Interviewer: The target is a DUF6054 family protein from Eubacteriales Family XIII. Incertae Sedis, possibly a single domain of it.

Target sequence: MGKFVTQMQGNIDEFTRYLEQAMQREKLFSEIRHQFRTKINGVRCCIQVFERYSFRGGNWLTMNVTTLEYVGMLKIVVMVSGGSNNILFKYWSFGVESEARVLEEAKNIIAAYKPIRLG

Starting binder: KEVTITVTDKDGNEATFSSKKPNPKFLKVLLPDADEVIDLLDPSDDFDKKLIKYLKKIKKFLKKLIKKVEKKEQ

The two are predicted to dock like this:
């Protein structure tokens, strides 16, 4: 499982909309399969679950992005996993789009985010 | 077609789930994700402490949503 954590200033609605659009534009993931949103005592949370089939590797890739907003700050946690619980499958798959490669592309998309309230 | 479910309590706390493939098994994936996020945060950091506290509350809302979705599948 690939994991990435970052923190930045921003608005959760703007960031999560940007992320969905960017994932489609870059063809990393075609659409969000599931989304969960909460608002509790000034903390907003959005969990976005993206899924894609890796034709080259014959497996599913799942990306779970958890975005937490409190007082204008975002904590963003990205988790990428394959559709297999077998660690040997992850090392043996020919042409498999690796969790690390997908995670790196997601990092680049998130790093490119420009919060609207600053610009 | 997307299905949306919202749970609101009397304190104004709100949780919304939407899915193009609603399934209680996928909602259960969200519960381990919340635990994994808590494990990645620093409990000695003031900002992360607040997030950990609220993530535990979010887990309660996820459990409620899973029960609600399971009832619809009966």
């Amino acid at each position: 499982m690939g994991k990435f954590v970052t923190q930045m200033q921003g608005n959760i609605d703007e960031f999560t909309r940007y992320l969905e659009q960017a994932m489609q534009r870059e063809k990393l993931f075609s659409e969000i399969r599931h989304q969960f949103r909460t608002k509790i005592n000034g903390v907003r949370c959005c969990i976005q679950v993206f899924e894609r089939y890796s034709f080259r590797g014959g497996n599913w890739l799942t990306m779970n992005v958890t975005t937490l907003e409190y007082v204008g700050m975002l904590k963003i946690v990205v988790m990428v996993s394959g559709g297999s619980n077998n660690i040997l499958f992850k090392y043996w798959s020919f042409g498999v789009e690796s969790e690390a490669r997908v995670l790196e592309e997601a990092k680049n998309i998130i790093a490119a985010y420009k919060p609207i309230r600053l610009g | 077609k997307e299905v949306t479910i919202t749970v609101t309590d009397k304190d104004g706390n709100e949780a919304t789930f939407s899915s193009k493939k609603p399934n209680p098994k996928f909602l259960k994936v969200l519960l381990p994700d919340a635990d994994e996020v808590i494990d990645l945060l620093d409990p000695s950091d003031d900002f992360d402490k607040k997030l950990i506290k609220y993530l535990k509350k979010i887990k309660k809302f996820l459990k409620k949503l899973i029960k609600k979705v399971e009832k619809k599948e009966q």

Designer: All structures and binding effects here are computed, and none is measured.

Interviewer: The first round is F26→T, in the binder's first helix, where the phenylalanine rests against target H34.

Designer: The modelled interface improves, and this becomes the template. T26 still touches H34, and binder E14's backbone hydrogen bond moves from target K39 to T38. A large ring seems unnecessary here, though the contacts don't explain the gain.

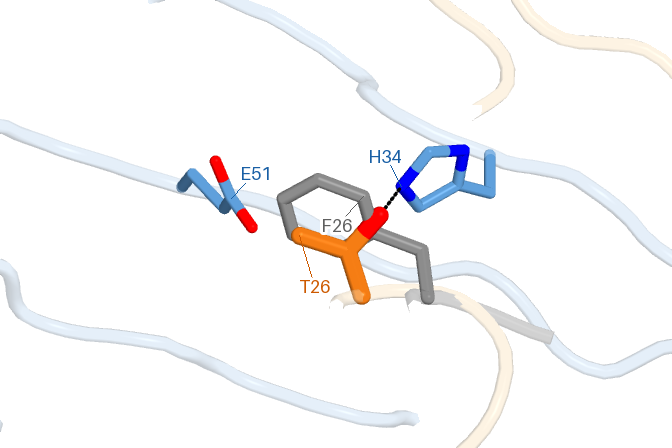
F26→T beside target H34 and E51, with the old side chain gray, the new one orange and target residues blue. Only one of the repeated predictions is pictured each time, with dashes for its possible hydrogen bonds; some don't hold up in repeat predictions, and the text doesn't count them.

Interviewer: Next come K21→W and L30→W. The loop lysine sits near the target's like-charged R33, and the leucine touches target I47.

Designer: The pair is predicted to bind worse, so the template stays. W21 meets target E31 and R33, and W30 spreads over H34, Q35, F36 and I47. Binder S19 loses its bond to R33's backbone, so the bulk may disturb the strand edge.

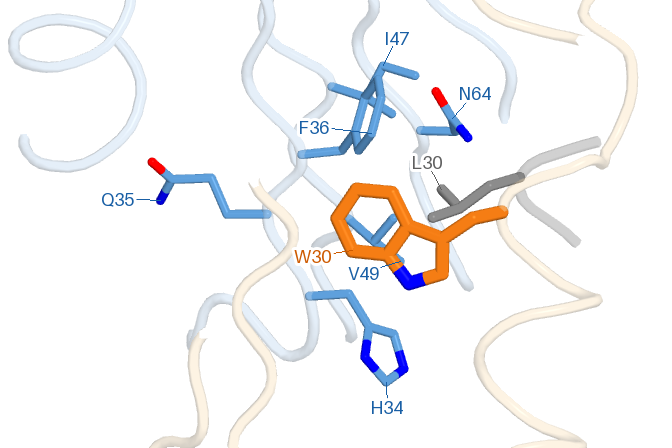
L30→W with target H34, Q35, F36, I47, V49 and N64.

Interviewer: What about K21→Q, L40→M and D48→H? Besides that lysine, they replace a leucine against target K3 and V5, and an aspartate salt-bridged to target K75.

Designer: The modelled interface deteriorates sharply. Q21 hydrogen-bonds to R33 and M40 also reaches target V77 and M79, but H48 offers K75 only a hydrogen bond. Losing the charge pair is a plausible cause, though it isn't isolated.

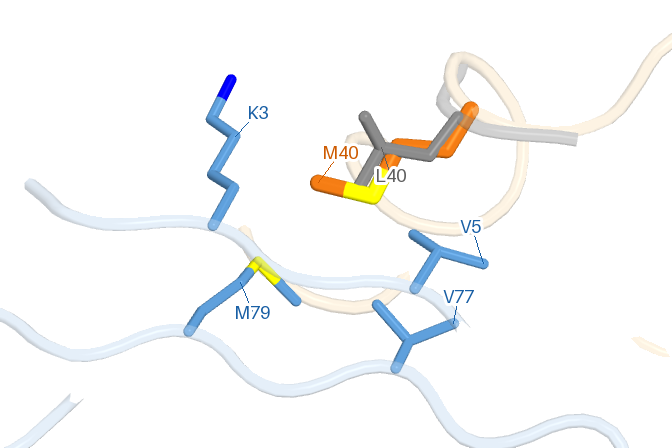
L40→M with target K3, V5, V77 and M79.

Interviewer: And F61→A, in the second helix, where the ring lies against target F36 and I40?

Designer: It is predicted to bind worse. Alanine makes no lasting contact, probably being too short to cover that hydrophobic patch.

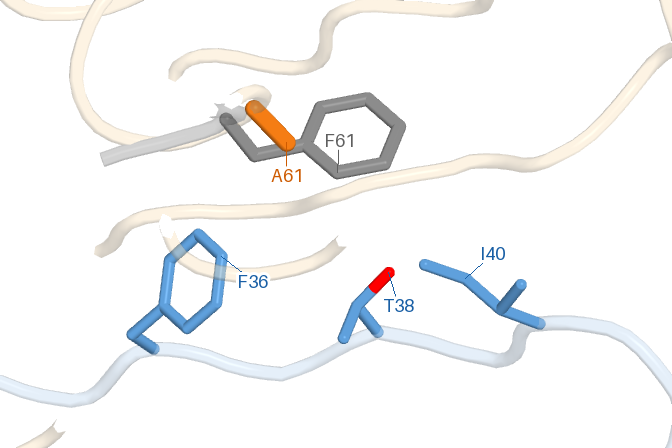
F61→A with target F36, T38 and I40.

Interviewer: Now A15→K, S18→R and L65→Y. The alanine and leucine touch target F36, while S18, on the second strand, pairs its backbone with target Q35.

Designer: Predicted binding is far worse. R18 keeps the pairing, but K15 shifts to target T38 and Y65 loses steady contact. Giving up nonpolar cover on F36 may be the cost.

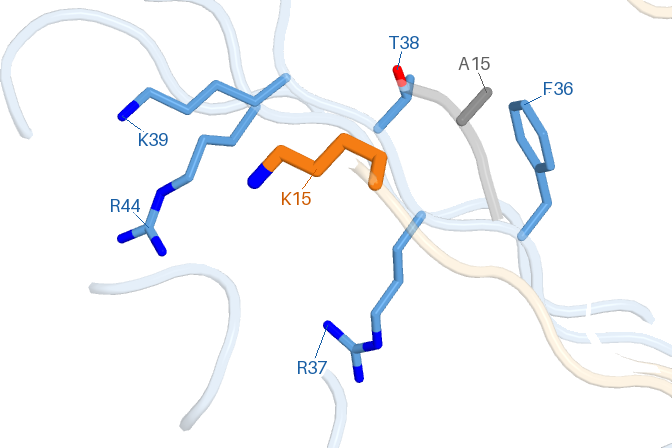
A15→K with target F36, R37, T38, K39 and R44.

Interviewer: What does A15→D do alone, at that same contact with F36?

Designer: The modelled interface deteriorates. D15 finds no stable partner, the binder shifts, and its backbone bonds to target R37 and T38 disappear. A charge probably fits poorly beside this aromatic ring.

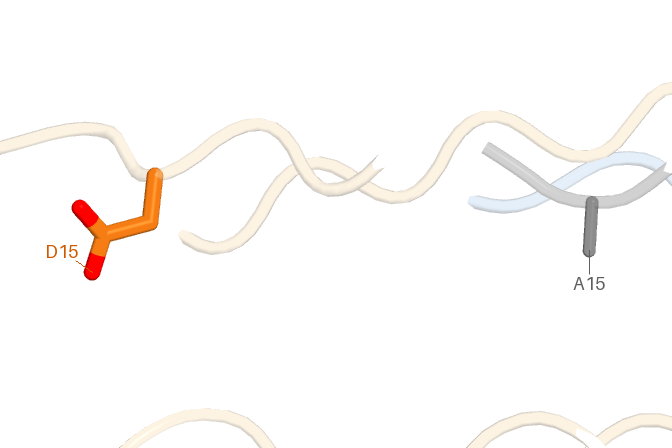
A15→D, with the old binder laid onto the new pose and no target residue close enough to draw.

Interviewer: Then S19→G with L30→Y. The serine hydrogen-bonds to target H34 and R33's backbone, and the leucine touches target I47.

Designer: That is predicted to bind worse. Y30 bonds to target Q35's backbone and touches F36, I47 and V49, but G19 hardly reaches the target. Glycine removes the hydroxyl and may loosen the strand, although either mutation could be responsible.

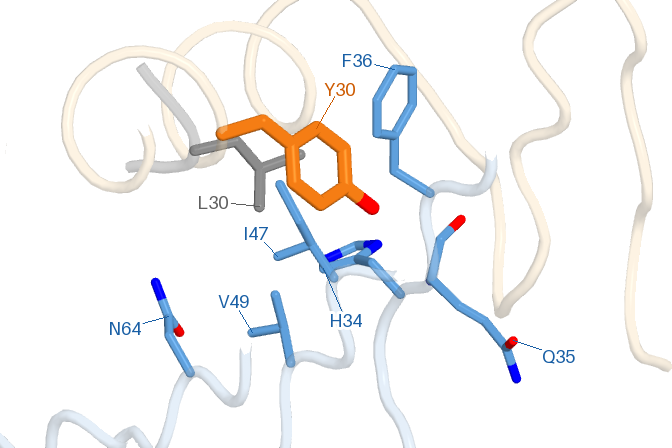
L30→Y with target H34, Q35, F36, I47, V49 and N64.

Interviewer: How about E14→S, where the glutamate's backbone bonds to target T38?

Designer: The modelled interface deteriorates. S14 pairs with target K39 instead, as E14 does in the starting design. That arrangement may be less favorable, but the contacts offer little else.

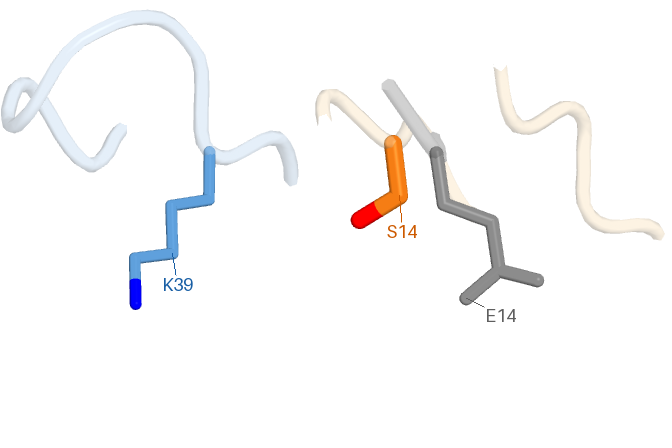
E14→S with target K39.

Interviewer: Next are E2→R and F61→V. The glutamate has no regular partner, and the phenylalanine covers target F36 and I40.

Designer: Together they are predicted to bind better, and both enter the template. R2 hydrogen-bonds to target I32's backbone, binder K20 pairs with target R33, and V61 keeps the F36 contact that alanine loses. The arginine may secure this end of the interface, but neither mutation appears alone.

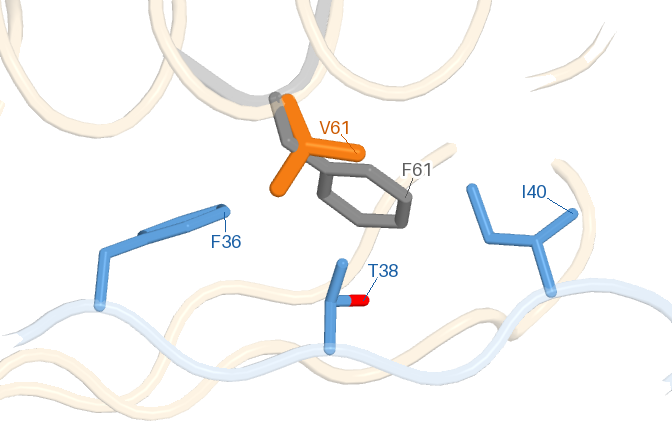
F61→V with target F36, T38 and I40.

Interviewer: What of S18→T, L51→F and L62→F? S18 pairs with target Q35, while the second-helix leucines touch target L68 and K75, and F36, respectively.

Designer: The modelled interface deteriorates badly. T18 keeps its pairing, F51 adds target V43, E69 and Y70, and F62 adds I47. Yet binder S19 and T26 lose hydrogen bonds to target R33 and H34, so added bulk somewhere may displace that region.

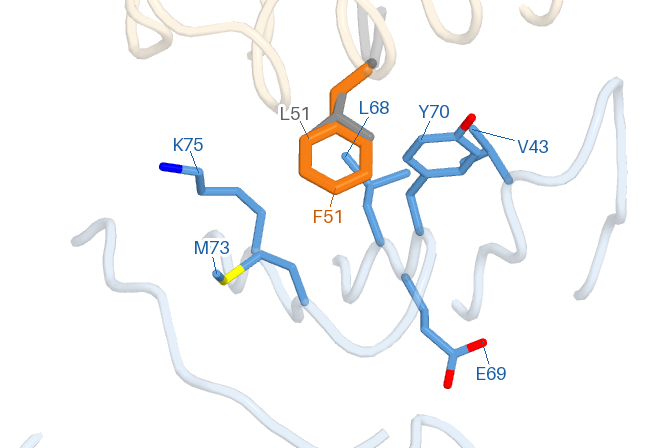
L51→F with target V43, L68, E69, Y70, M73 and K75.

Interviewer: Now E14→V, L51→F and Y54→L. E14 bonds to target T38, L51 touches L68 and K75, and Y54 lies against I40, N41 and V43, hydrogen-bonding to N41.

Designer: The modelled interface improves, and all three are carried forward. V14 keeps the backbone bond, F51 makes the same broad contacts as before, and L54 settles against target I40, V43, R44 and C45. Binder R2 gains a salt bridge with target E31. The smaller residue at 54 may make room for F51, or the previous round's trouble may lie in its other mutations.

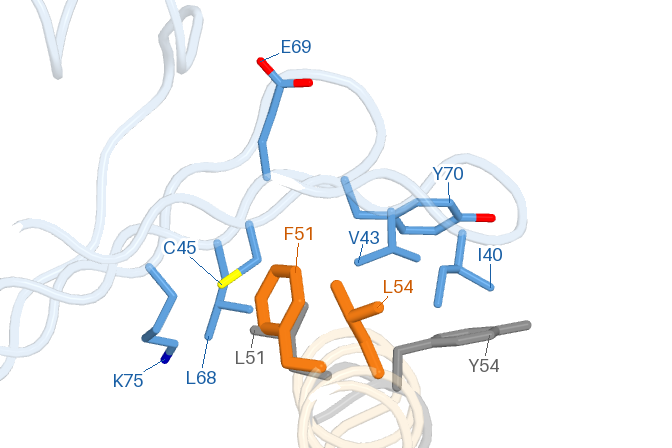
L51→F and Y54→L with target I40, V43, C45, L68, E69, Y70 and K75.

Interviewer: And L27→F with K57→H? The leucine touches target H34, and the lysine touches target I40.

Designer: They are predicted to bind worse. H57 stays against I40, but F27 loses contact, and binder T26 loses its hydrogen bond to H34. A ring may fit awkwardly there.

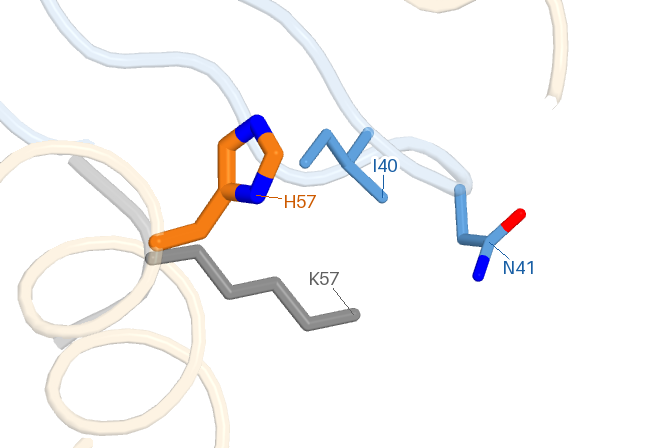
K57→H with target I40 and N41.

Interviewer: What happens with F47→L, where the second helix meets target Y70, V71 and M73?

Designer: Predicted binding is about the same, and the template keeps phenylalanine. L47 still touches Y70 and M73, suggesting that a nonpolar side chain suffices without a ring.

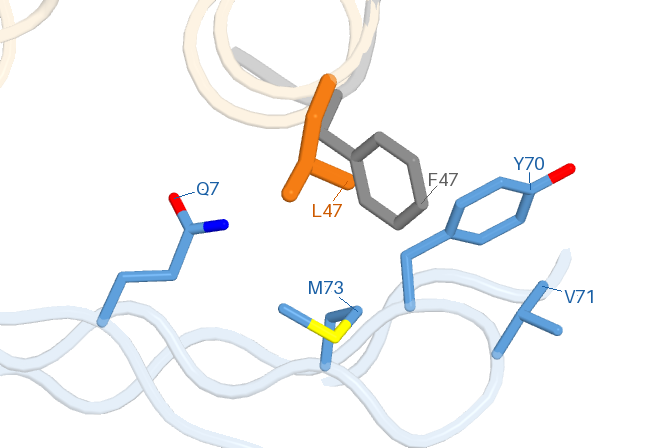
F47→L with target Q7, Y70, V71 and M73.

Interviewer: Then V14→E, K20→R and V61→Y. V14 bonds to target T38, K20 pairs with R33 and salt-bridges E31, and V61 touches F36.

Designer: The modelled interface is essentially unchanged, so none is adopted. E14 and R20 keep the backbone bonds, R20 loses the salt bridge, and Y61 adds target T38. Small gains and losses may cancel.

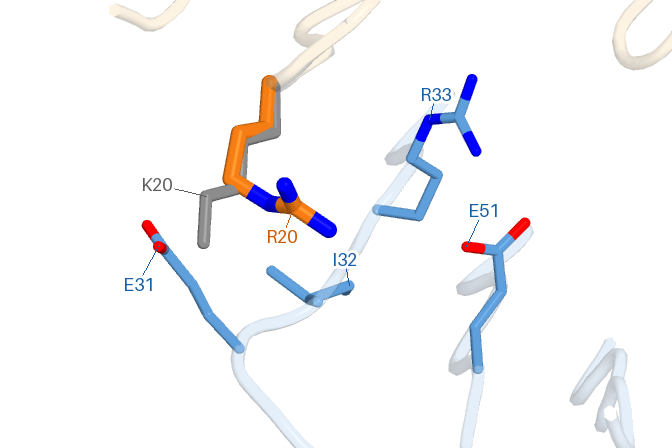
K20→R with target E31, I32, R33 and E51.

Interviewer: Next, F17→I, L30→A and L41→T. F17 lies against target H34, L30 just grazes I47, V49 and N64, and L41 touches K75.

Designer: This is predicted to bind far worse, and the binder can't be placed reliably, so new contacts are unknown. Shrinking these hydrophobic residues together might weaken its core as well as its binding face.

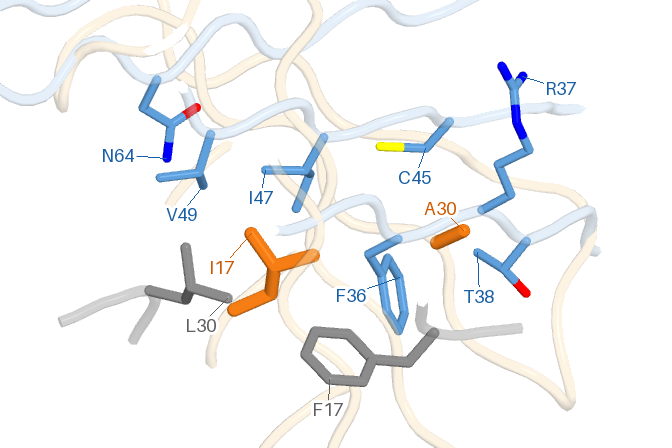
F17→I and L30→A, laid onto the earlier design's pose, with target F36, R37, T38, C45, I47, V49 and N64.

Interviewer: How about L30→I, L41→M and L62→M? L30 makes those glancing contacts, L41 touches target K75, and L62 touches target F36.

Designer: The modelled interface deteriorates. I30 touches V49 and the methionines keep the leucines' partners, but binder R2 and E36 lose their salt bridges to target E31 and K3. Altered side-chain shapes may nudge those pairs apart.

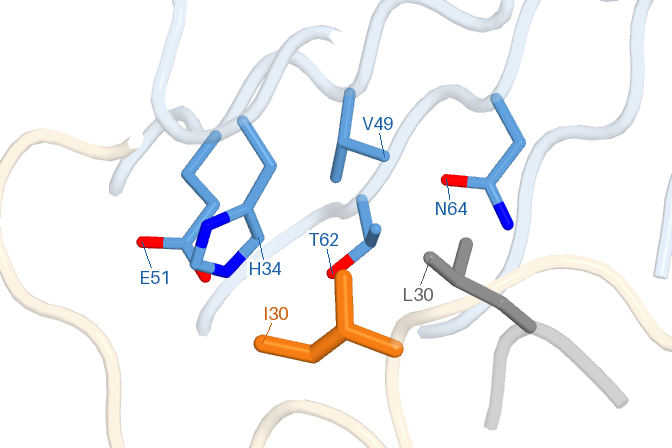
L30→I, with the old binder laid onto the new pose, near target H34, V49, E51, T62 and N64.

Interviewer: And S18→A with D33→N? S18 pairs with target Q35, and D33, in the first helix, hydrogen-bonds to target N64 and touches M79.

Designer: Predicted binding is worse. A18 keeps its pairing and N33 bonds to target N64 and T66, but binder K20 and K21 lose their backbone bonds to target R33, and R2 swaps target E31 for E20. Those losses may matter, though their cause is unclear.

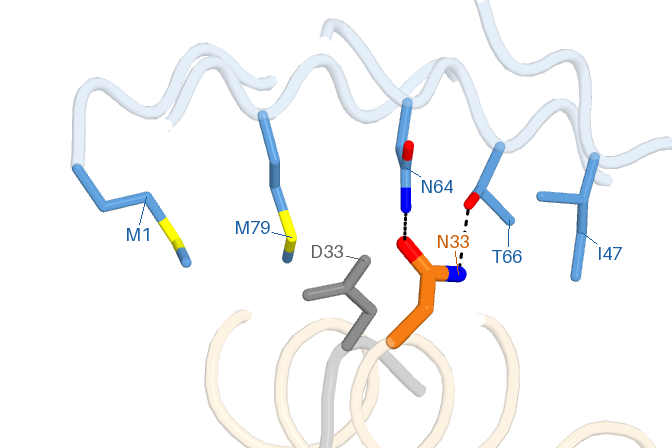
D33→N with target M1, I47, N64, T66 and M79.

Interviewer: What about I58→N, where the second helix sits against target F36, T38 and C45?

Designer: The modelled interface deteriorates. N58 hydrogen-bonds to T38 but leaves C45, and binder V14 loses its own bond to T38. An amide is probably a poor trade in this largely nonpolar site.

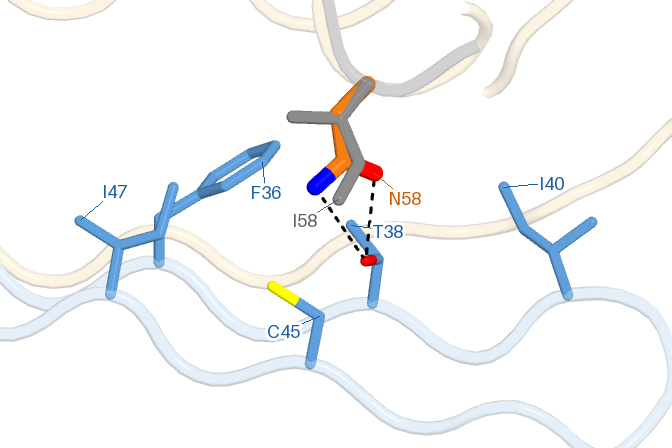
I58→N with target F36, T38, I40, C45 and I47.

Interviewer: Now N13→D, T26→S and K63→E. N13 touches target I40, T26 hydrogen-bonds to target H34, and K63 has no consistent contact.

Designer: Predicted binding stays about level, and the template stands. D13 and S26 keep those contacts, and E63 remains unengaged. Either small hydroxyl residue seems able to serve H34.

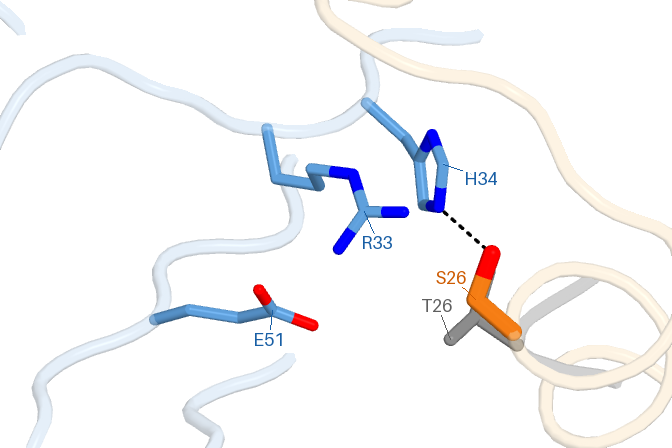
T26→S with target R33, H34 and E51.

Interviewer: Which design comes out best overall?

Designer: The template carrying E2→R, E14→V, F26→T, L51→F, Y54→L and F61→V. It is predicted to bind far better than the start, with a confidently modelled interface.

Final binder: KRVTITVTDKDGNVATFSSKKPNPKTLKVLLPDADEVIDLLDPSDDFDKKFIKLLKKIKKVLKKLIKKVEKKEQ

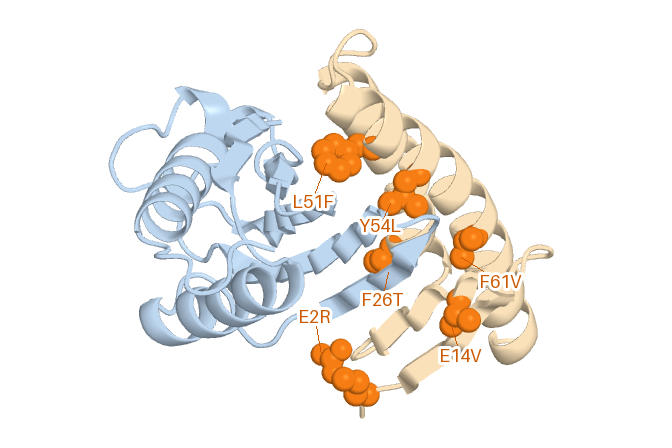
The final complex, with the target pale blue, the binder pale orange and side chains that differ from the start as orange spheres.

Interviewer: So what does this target want from a binder?

Designer: The predictions favor backbone pairing from binder positions 14 to 21 along target R33 to T38, with a small uncharged residue at 15 and small hydroxyl residues at 19 and 26 for target H34.

They also favor nonpolar cover: binder I58, V61 and L62 over target F36, F51 and L54 around target V43, and phenylalanine or leucine at 47 against target Y70 and M73. Around these, the best design pairs binder R2 and K20 with target E31, E36 with target K3, and D48 with target K75.

The predictions disfavor aspartate at 15, asparagine at 58, alanine at 61 and serine at 14. Large rings at 27, 30 or 62, and shrinking 17, 30 and 41 together, also look risky, though that evidence comes only from combined mutations. Extra contacts often fail to help when existing hydrogen bonds or salt bridges are lost.